# Designing a minibinder against a Pseudomonas type VI secretion effector

Our target is a type VI secretion system effector from the Pseudomonas prophage PssSM-03, or possibly one domain of it. The site is mostly strands and neighboring loops, mixing hydrophobic, polar and charged side chains.

The target sequence: MSFEAYLQIEGLPGETLSEGYENWIELQDFDLSASQTASATATSAGGATSGRAYLSDLLVRKPVDNATPKLHEACCSGKHFKQVSVHIFRAGDPKVKYLEIVLEEVIVSSFALTGNGDQSNAFPSELIALNYGRIKLIYSKQSRKTGQSAGQIAGGWDAISNKIYA

Our starting binder, 82 residues long: SNSIREQMRVLRRLSQLVFLRFEAARERLGGPGASPESKRRLLEALRREAAADPEIAELLRRFGPRYASYVDRKIQNLVRRQ

The binder meets this site with helices 1 and 4. All structures and outcomes here are computed, so any statement about binding is a prediction without experimental backing. Each trial modifies the best design so far, which we call the reference. Swaps always name binder residues.

## 1. R12→L/Q16→V

We begin with R12→L/Q16→V, which scores below the reference. R12 had a salt bridge to target D31 and a hydrogen bond to S33, while Q16 rested against target Y54. Leucine and valine have no polar side-chain groups, and the variant finds no reliable binding pose. We cannot separate the two effects.

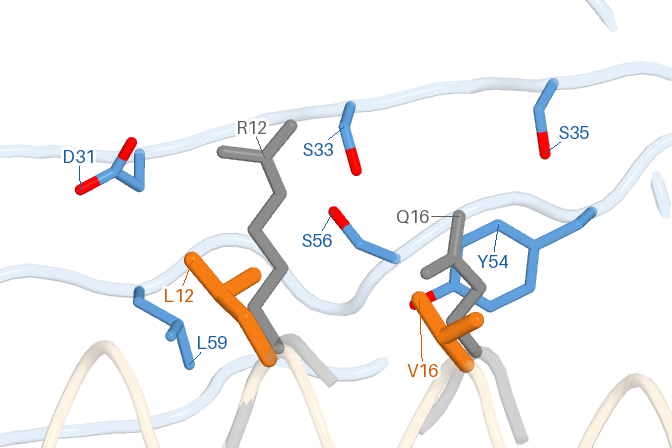
R12→L/Q16→V near target D31, S33 and Y54, with old side chains gray, new ones orange and target residues blue. Throughout, dashed lines are the polar contacts of just the one model drawn; a bond that most other predictions lack is treated as absent in the text.

## 2. R5→L/R81→F

R5→L/R81→F also scores below the reference. R5 only grazed target D29, but R81 hydrogen-bonded to the target's E105 backbone and N131, and lay against Y132 and G133. The variant cannot be placed with confidence. Losing those bonds is a plausible cause, though both swaps may matter.

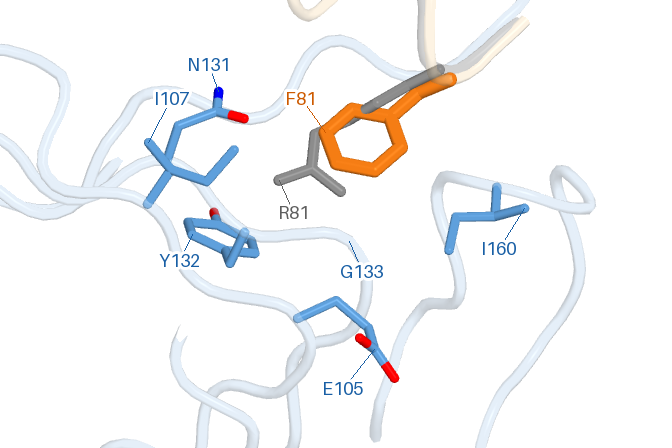
R81→F beside target E105, N131, Y132 and G133.

## 3. L11→M

With L11→M, the design scores above the reference and replaces it. Like leucine, methionine nestles against target L59 and L127, and its flexible chain may fit this greasy patch better. Elsewhere, binder M8 picks up target V60, and binder R73 picks up target S109.

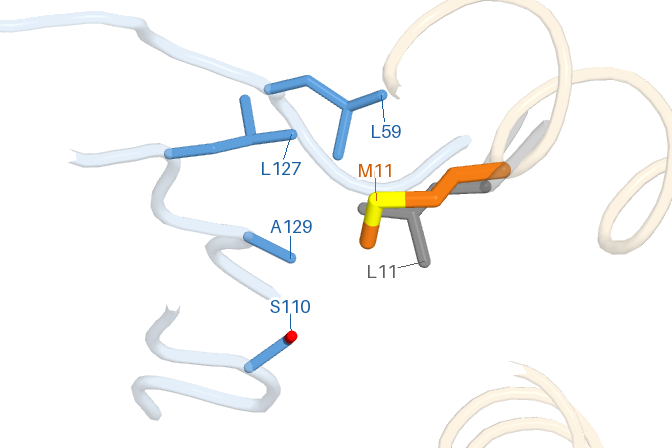
L11→M beside target L59 and L127.

## 4. R73→I

R73→I comes in below the reference. The helix 4 arginine leaned on target S109, and in the starting design it hydrogen-bonded to the backbone of target C75 and V108. Isoleucine leaves the pose uncertain, perhaps because it lacks both the reach and the hydrogen-bond donors.

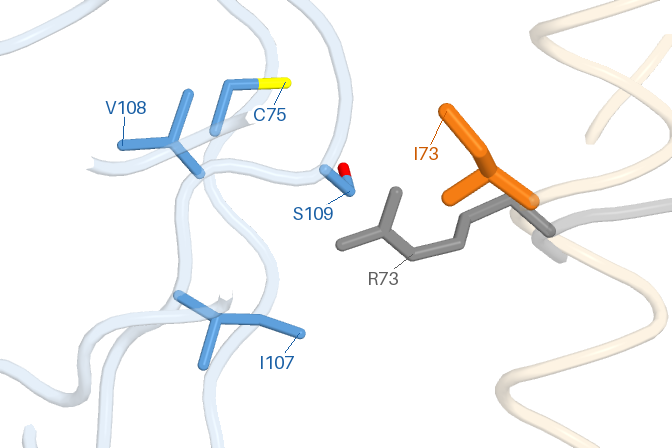
R73→I near target C75, V108 and S109.

## 5. R26→K

R26→K scores about level with the reference, which stays. Either residue puts a positive charge near target R52, so any repulsion presumably remains.

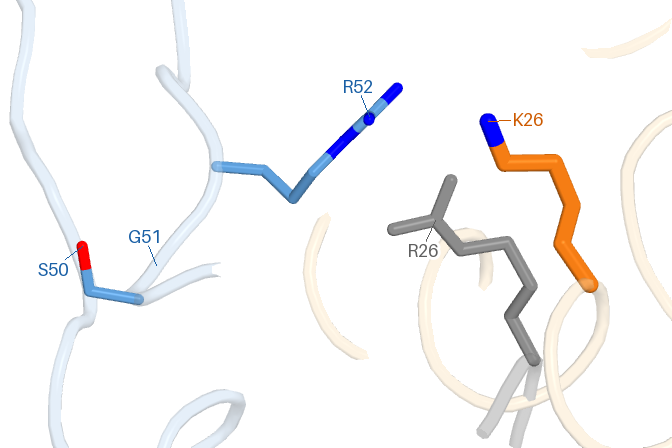
R26→K near target R52.

## 6. R81→H

For R81→H, the score falls below the reference. Histidine keeps the hydrogen bond to target N131 but loses the E105 backbone and Y132. Binder F19 gains target T37, while binder M8 loses V60. Together with the phenylalanine variant, this suggests that a ring cannot match arginine's long polar reach.

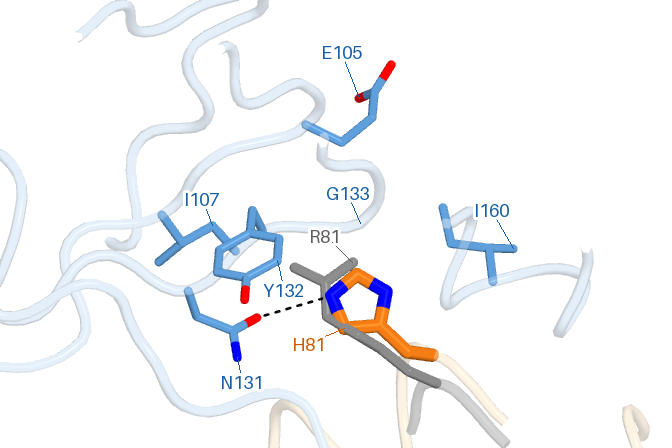
R81→H near target E105, N131 and Y132.

## 7. K74→Q

Next, K74→Q scores above the reference, and we carry it forward. A salt bridge to target D57 becomes a neutral hydrogen bond. Binder R80 also reaches target I107, while binder M8 leaves F30. Why should less charge help? Possibly glutamine satisfies D57 at a lower cost in shed water, and eases the crowding of positive charges on helix 4.

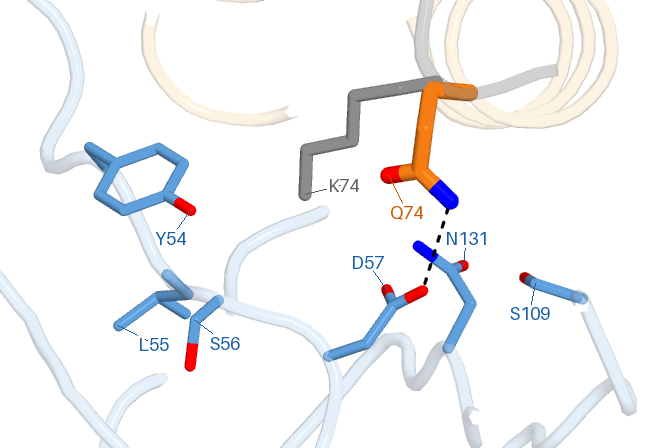
K74→Q beside target D57.

## 8. R12→W/R26→H

The pair R12→W/R26→H scores far below the reference. Tryptophan hydrogen-bonds to target S33 but gives up the D31 salt bridge, and binder M8 loses target D29. Histidine, meanwhile, has no lasting contact where arginine sat near target R52. A bulky ring that leaves D31 unpartnered is a reasonable suspect, but neither swap is tested alone.

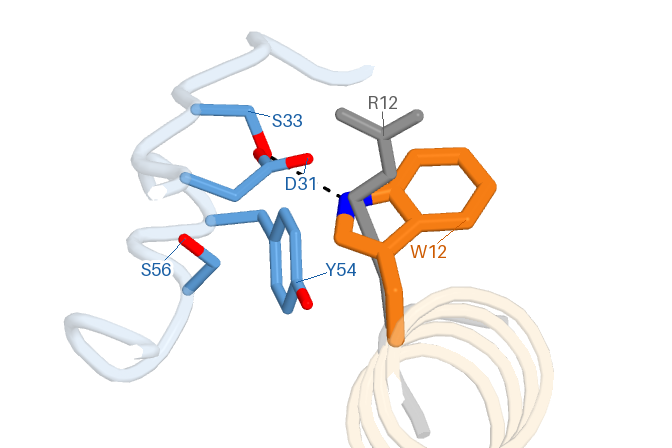
R12→W near target D31, S33 and Y54.

## 9. R62→A

R62→A scores much the same as the reference and is not kept. Neither side chain at this helix 3 position holds on to the target. Binder R80 slips off target I107 at no evident cost.

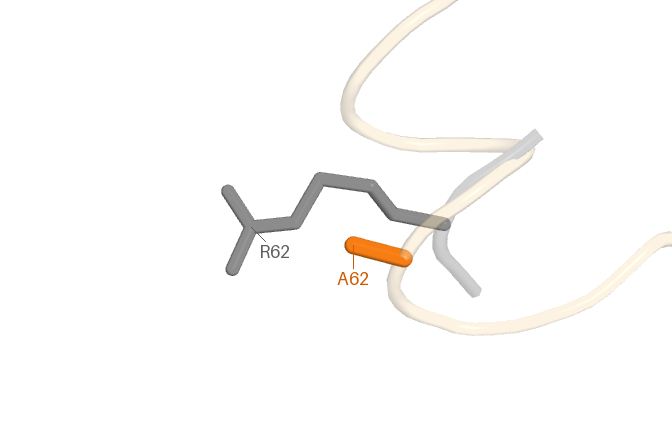
R62→A, with no target residue close enough to show.

## 10. S15→G/G31→Q

S15→G/G31→Q scores above the reference, so both swaps stay. Glycine gives up serine's hydrogen bond to target Y54 and merely brushes it, but a backbone hydrogen bond appears between binder Q16 and Y54. Binder position 31, in a loop, has no persistent contact either way, and binder R80 loses target I107. Removing the serine may let helix 1 settle closer, although we cannot credit either swap individually.

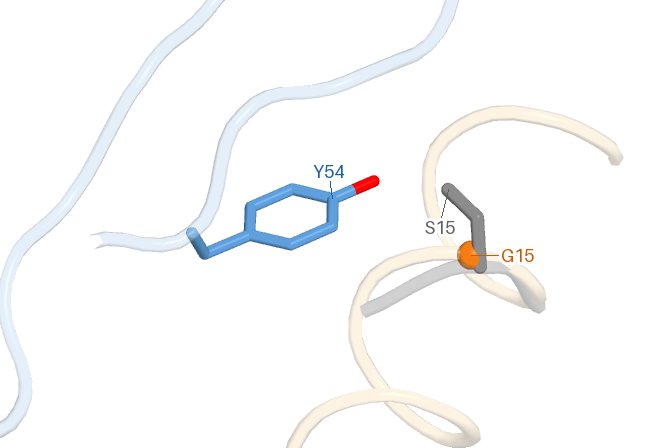
S15→G beside target Y54.

## 11. E23→Y

With E23→Y, the score is essentially unchanged, and so is the reference. Glutamate lay against target R52. Tyrosine does too, adding a hydrogen bond to it and a contact with T37. These extras may simply offset the loss of a negative charge near R52.

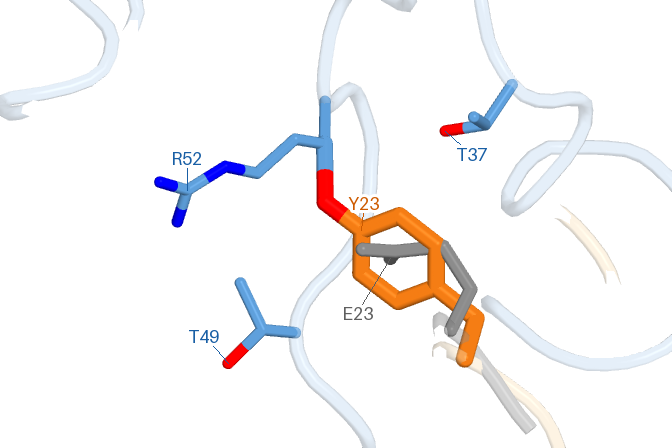
E23→Y beside target T37 and R52.

## 12. N77→H

N77→H scores below the reference. Asparagine hydrogen-bonded to target S109 and touched N131, whereas histidine keeps N131 but trades that bond for contact with I107. Binder M8 gains target F30 and binder R81 bonds to the Y132 backbone, while binder Q7 loses L127. The smaller amide probably suits this polar spot better.

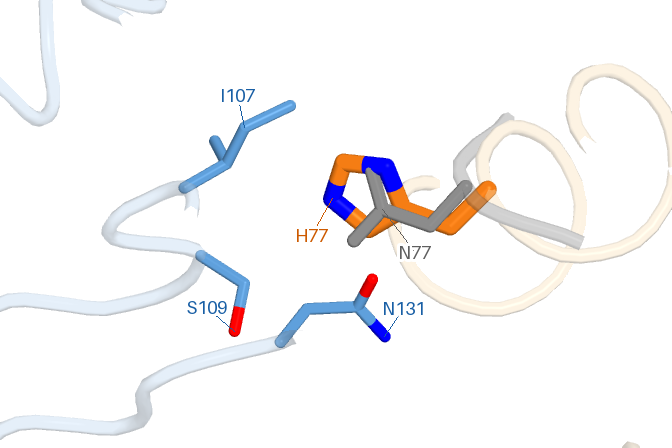
N77→H among target I107, S109 and N131.

## 13. Q16→E/A34→S

Q16→E/A34→S scores above the reference and takes its place. Glutamate preserves both the packing and the backbone hydrogen bond with target Y54, and binder R12 adds its own backbone hydrogen bond there. Loop position 34 remains without a steady target partner. A negative charge might stabilize this arginine-rich helix, but the contacts do not tell us which swap helps.

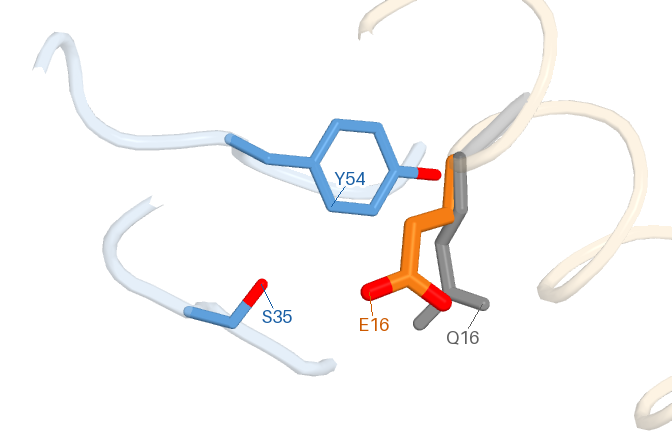
Q16→E near target S35 and Y54.

## 14. E44→A

E44→A scores on a par with the reference, and we leave it behind. This helix 2 position has no stable target contact before or after, consistent with the flat result.

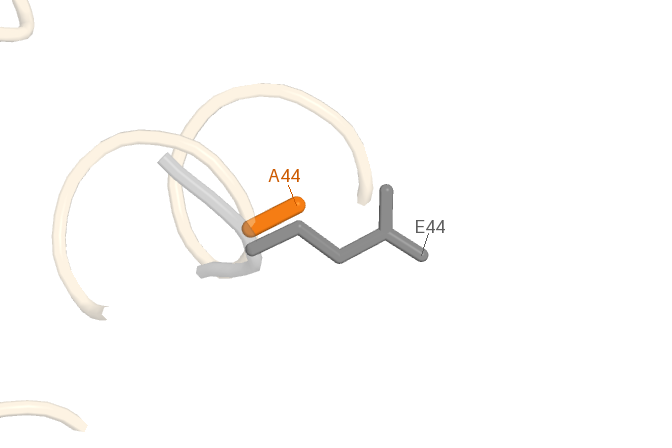
E44→A, with no target residue near enough to draw.

## 15. Y70→E

Under Y70→E, the score drops far below the reference. Tyrosine hydrogen-bonded to target D57 and covered S110 and A129, while glutamate hardly reaches S110. We probably pay twice, removing a ring and bringing negative charge toward D57.

The disturbance spreads. Binder Q7, M8 and R12 lose their contacts with target L127, V60 and Y54, respectively, and binder R5 approaches the similarly charged target R61. Binder R73 does gain a bond to the target's S109 backbone.

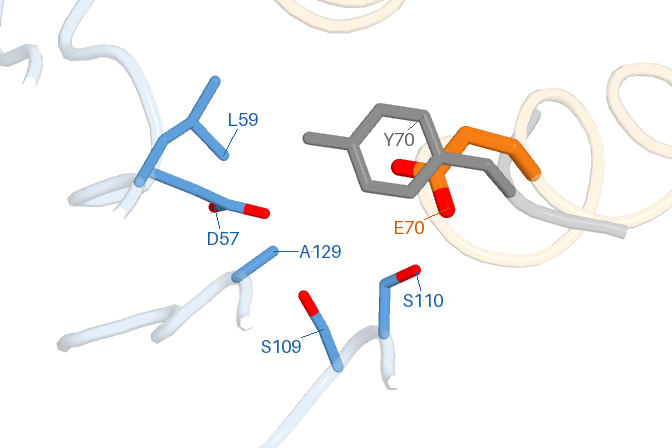
Y70→E near target D57, S110 and A129.

## 16. R12→Q

R12→Q scores about even with the reference, which we retain. Glutamine replaces the salt bridge with hydrogen bonds to target D31 and S56, keeps the backbone bond with Y54, and touches L59. Set against the leucine and tryptophan variants, each paired with another swap, this suggests that D31 needs a polar partner but not necessarily a charged one.

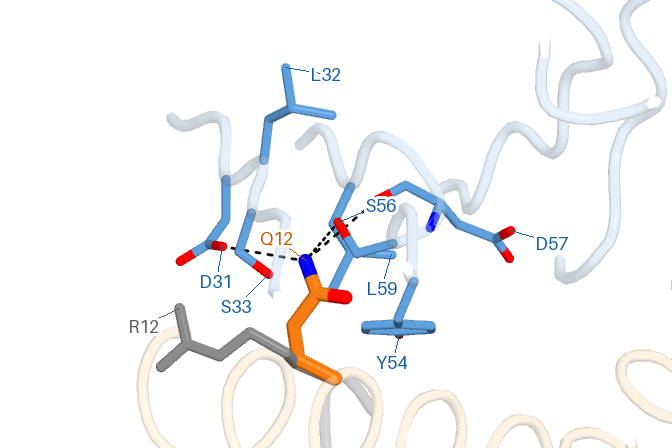
R12→Q among target D31, Y54, S56 and L59.

## What this target wants

The best design comes from trial 13 and carries L11→M/S15→G/Q16→E/G31→Q/A34→S/K74→Q. It scores far above the start, with a confidently predicted interface.

Its sequence: SNSIREQMRVMRRLGELVFLRFEAARERLGQPGSSPESKRRLLEALRREAAADPEIAELLRRFGPRYASYVDRQIQNLVRRQ

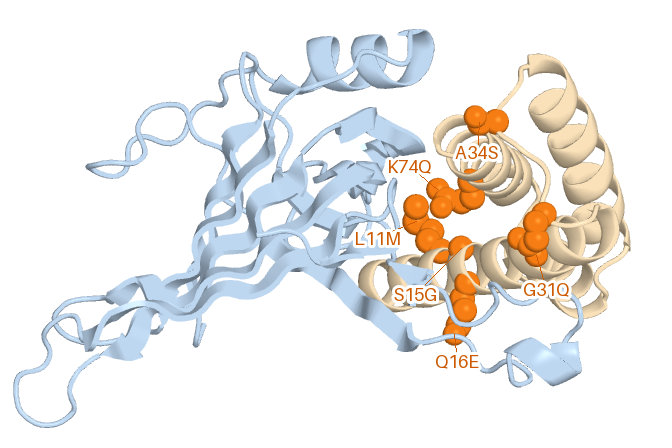
The final complex, with the target pale blue, the binder pale orange and side chains that differ from the start as orange spheres.

On helix 1, the predictions favor flexible hydrophobic side chains, M8 and M11, over target L59 and L127, and arginine or glutamine at position 12 facing target D31. Binder G15 and E16 suit the region around target Y54, though each arrived with a second swap. Binder F19, never varied, spans target T37 and R52 through Y54.

On helix 4, they favor the ring and hydroxyl of Y70, with neutral Q74 sharing target D57. They also prefer a compact amide at position 77, and long arginines at 73 and 81 that can reach the target's backbone.

The modelled results argue against an acid at position 70, a short hydrophobic residue at 73, histidine at 77 or 81 and, less certainly, leucine or tryptophan at 12. The single swaps tried at binder positions 23, 26, 44 and 62 make little predicted difference.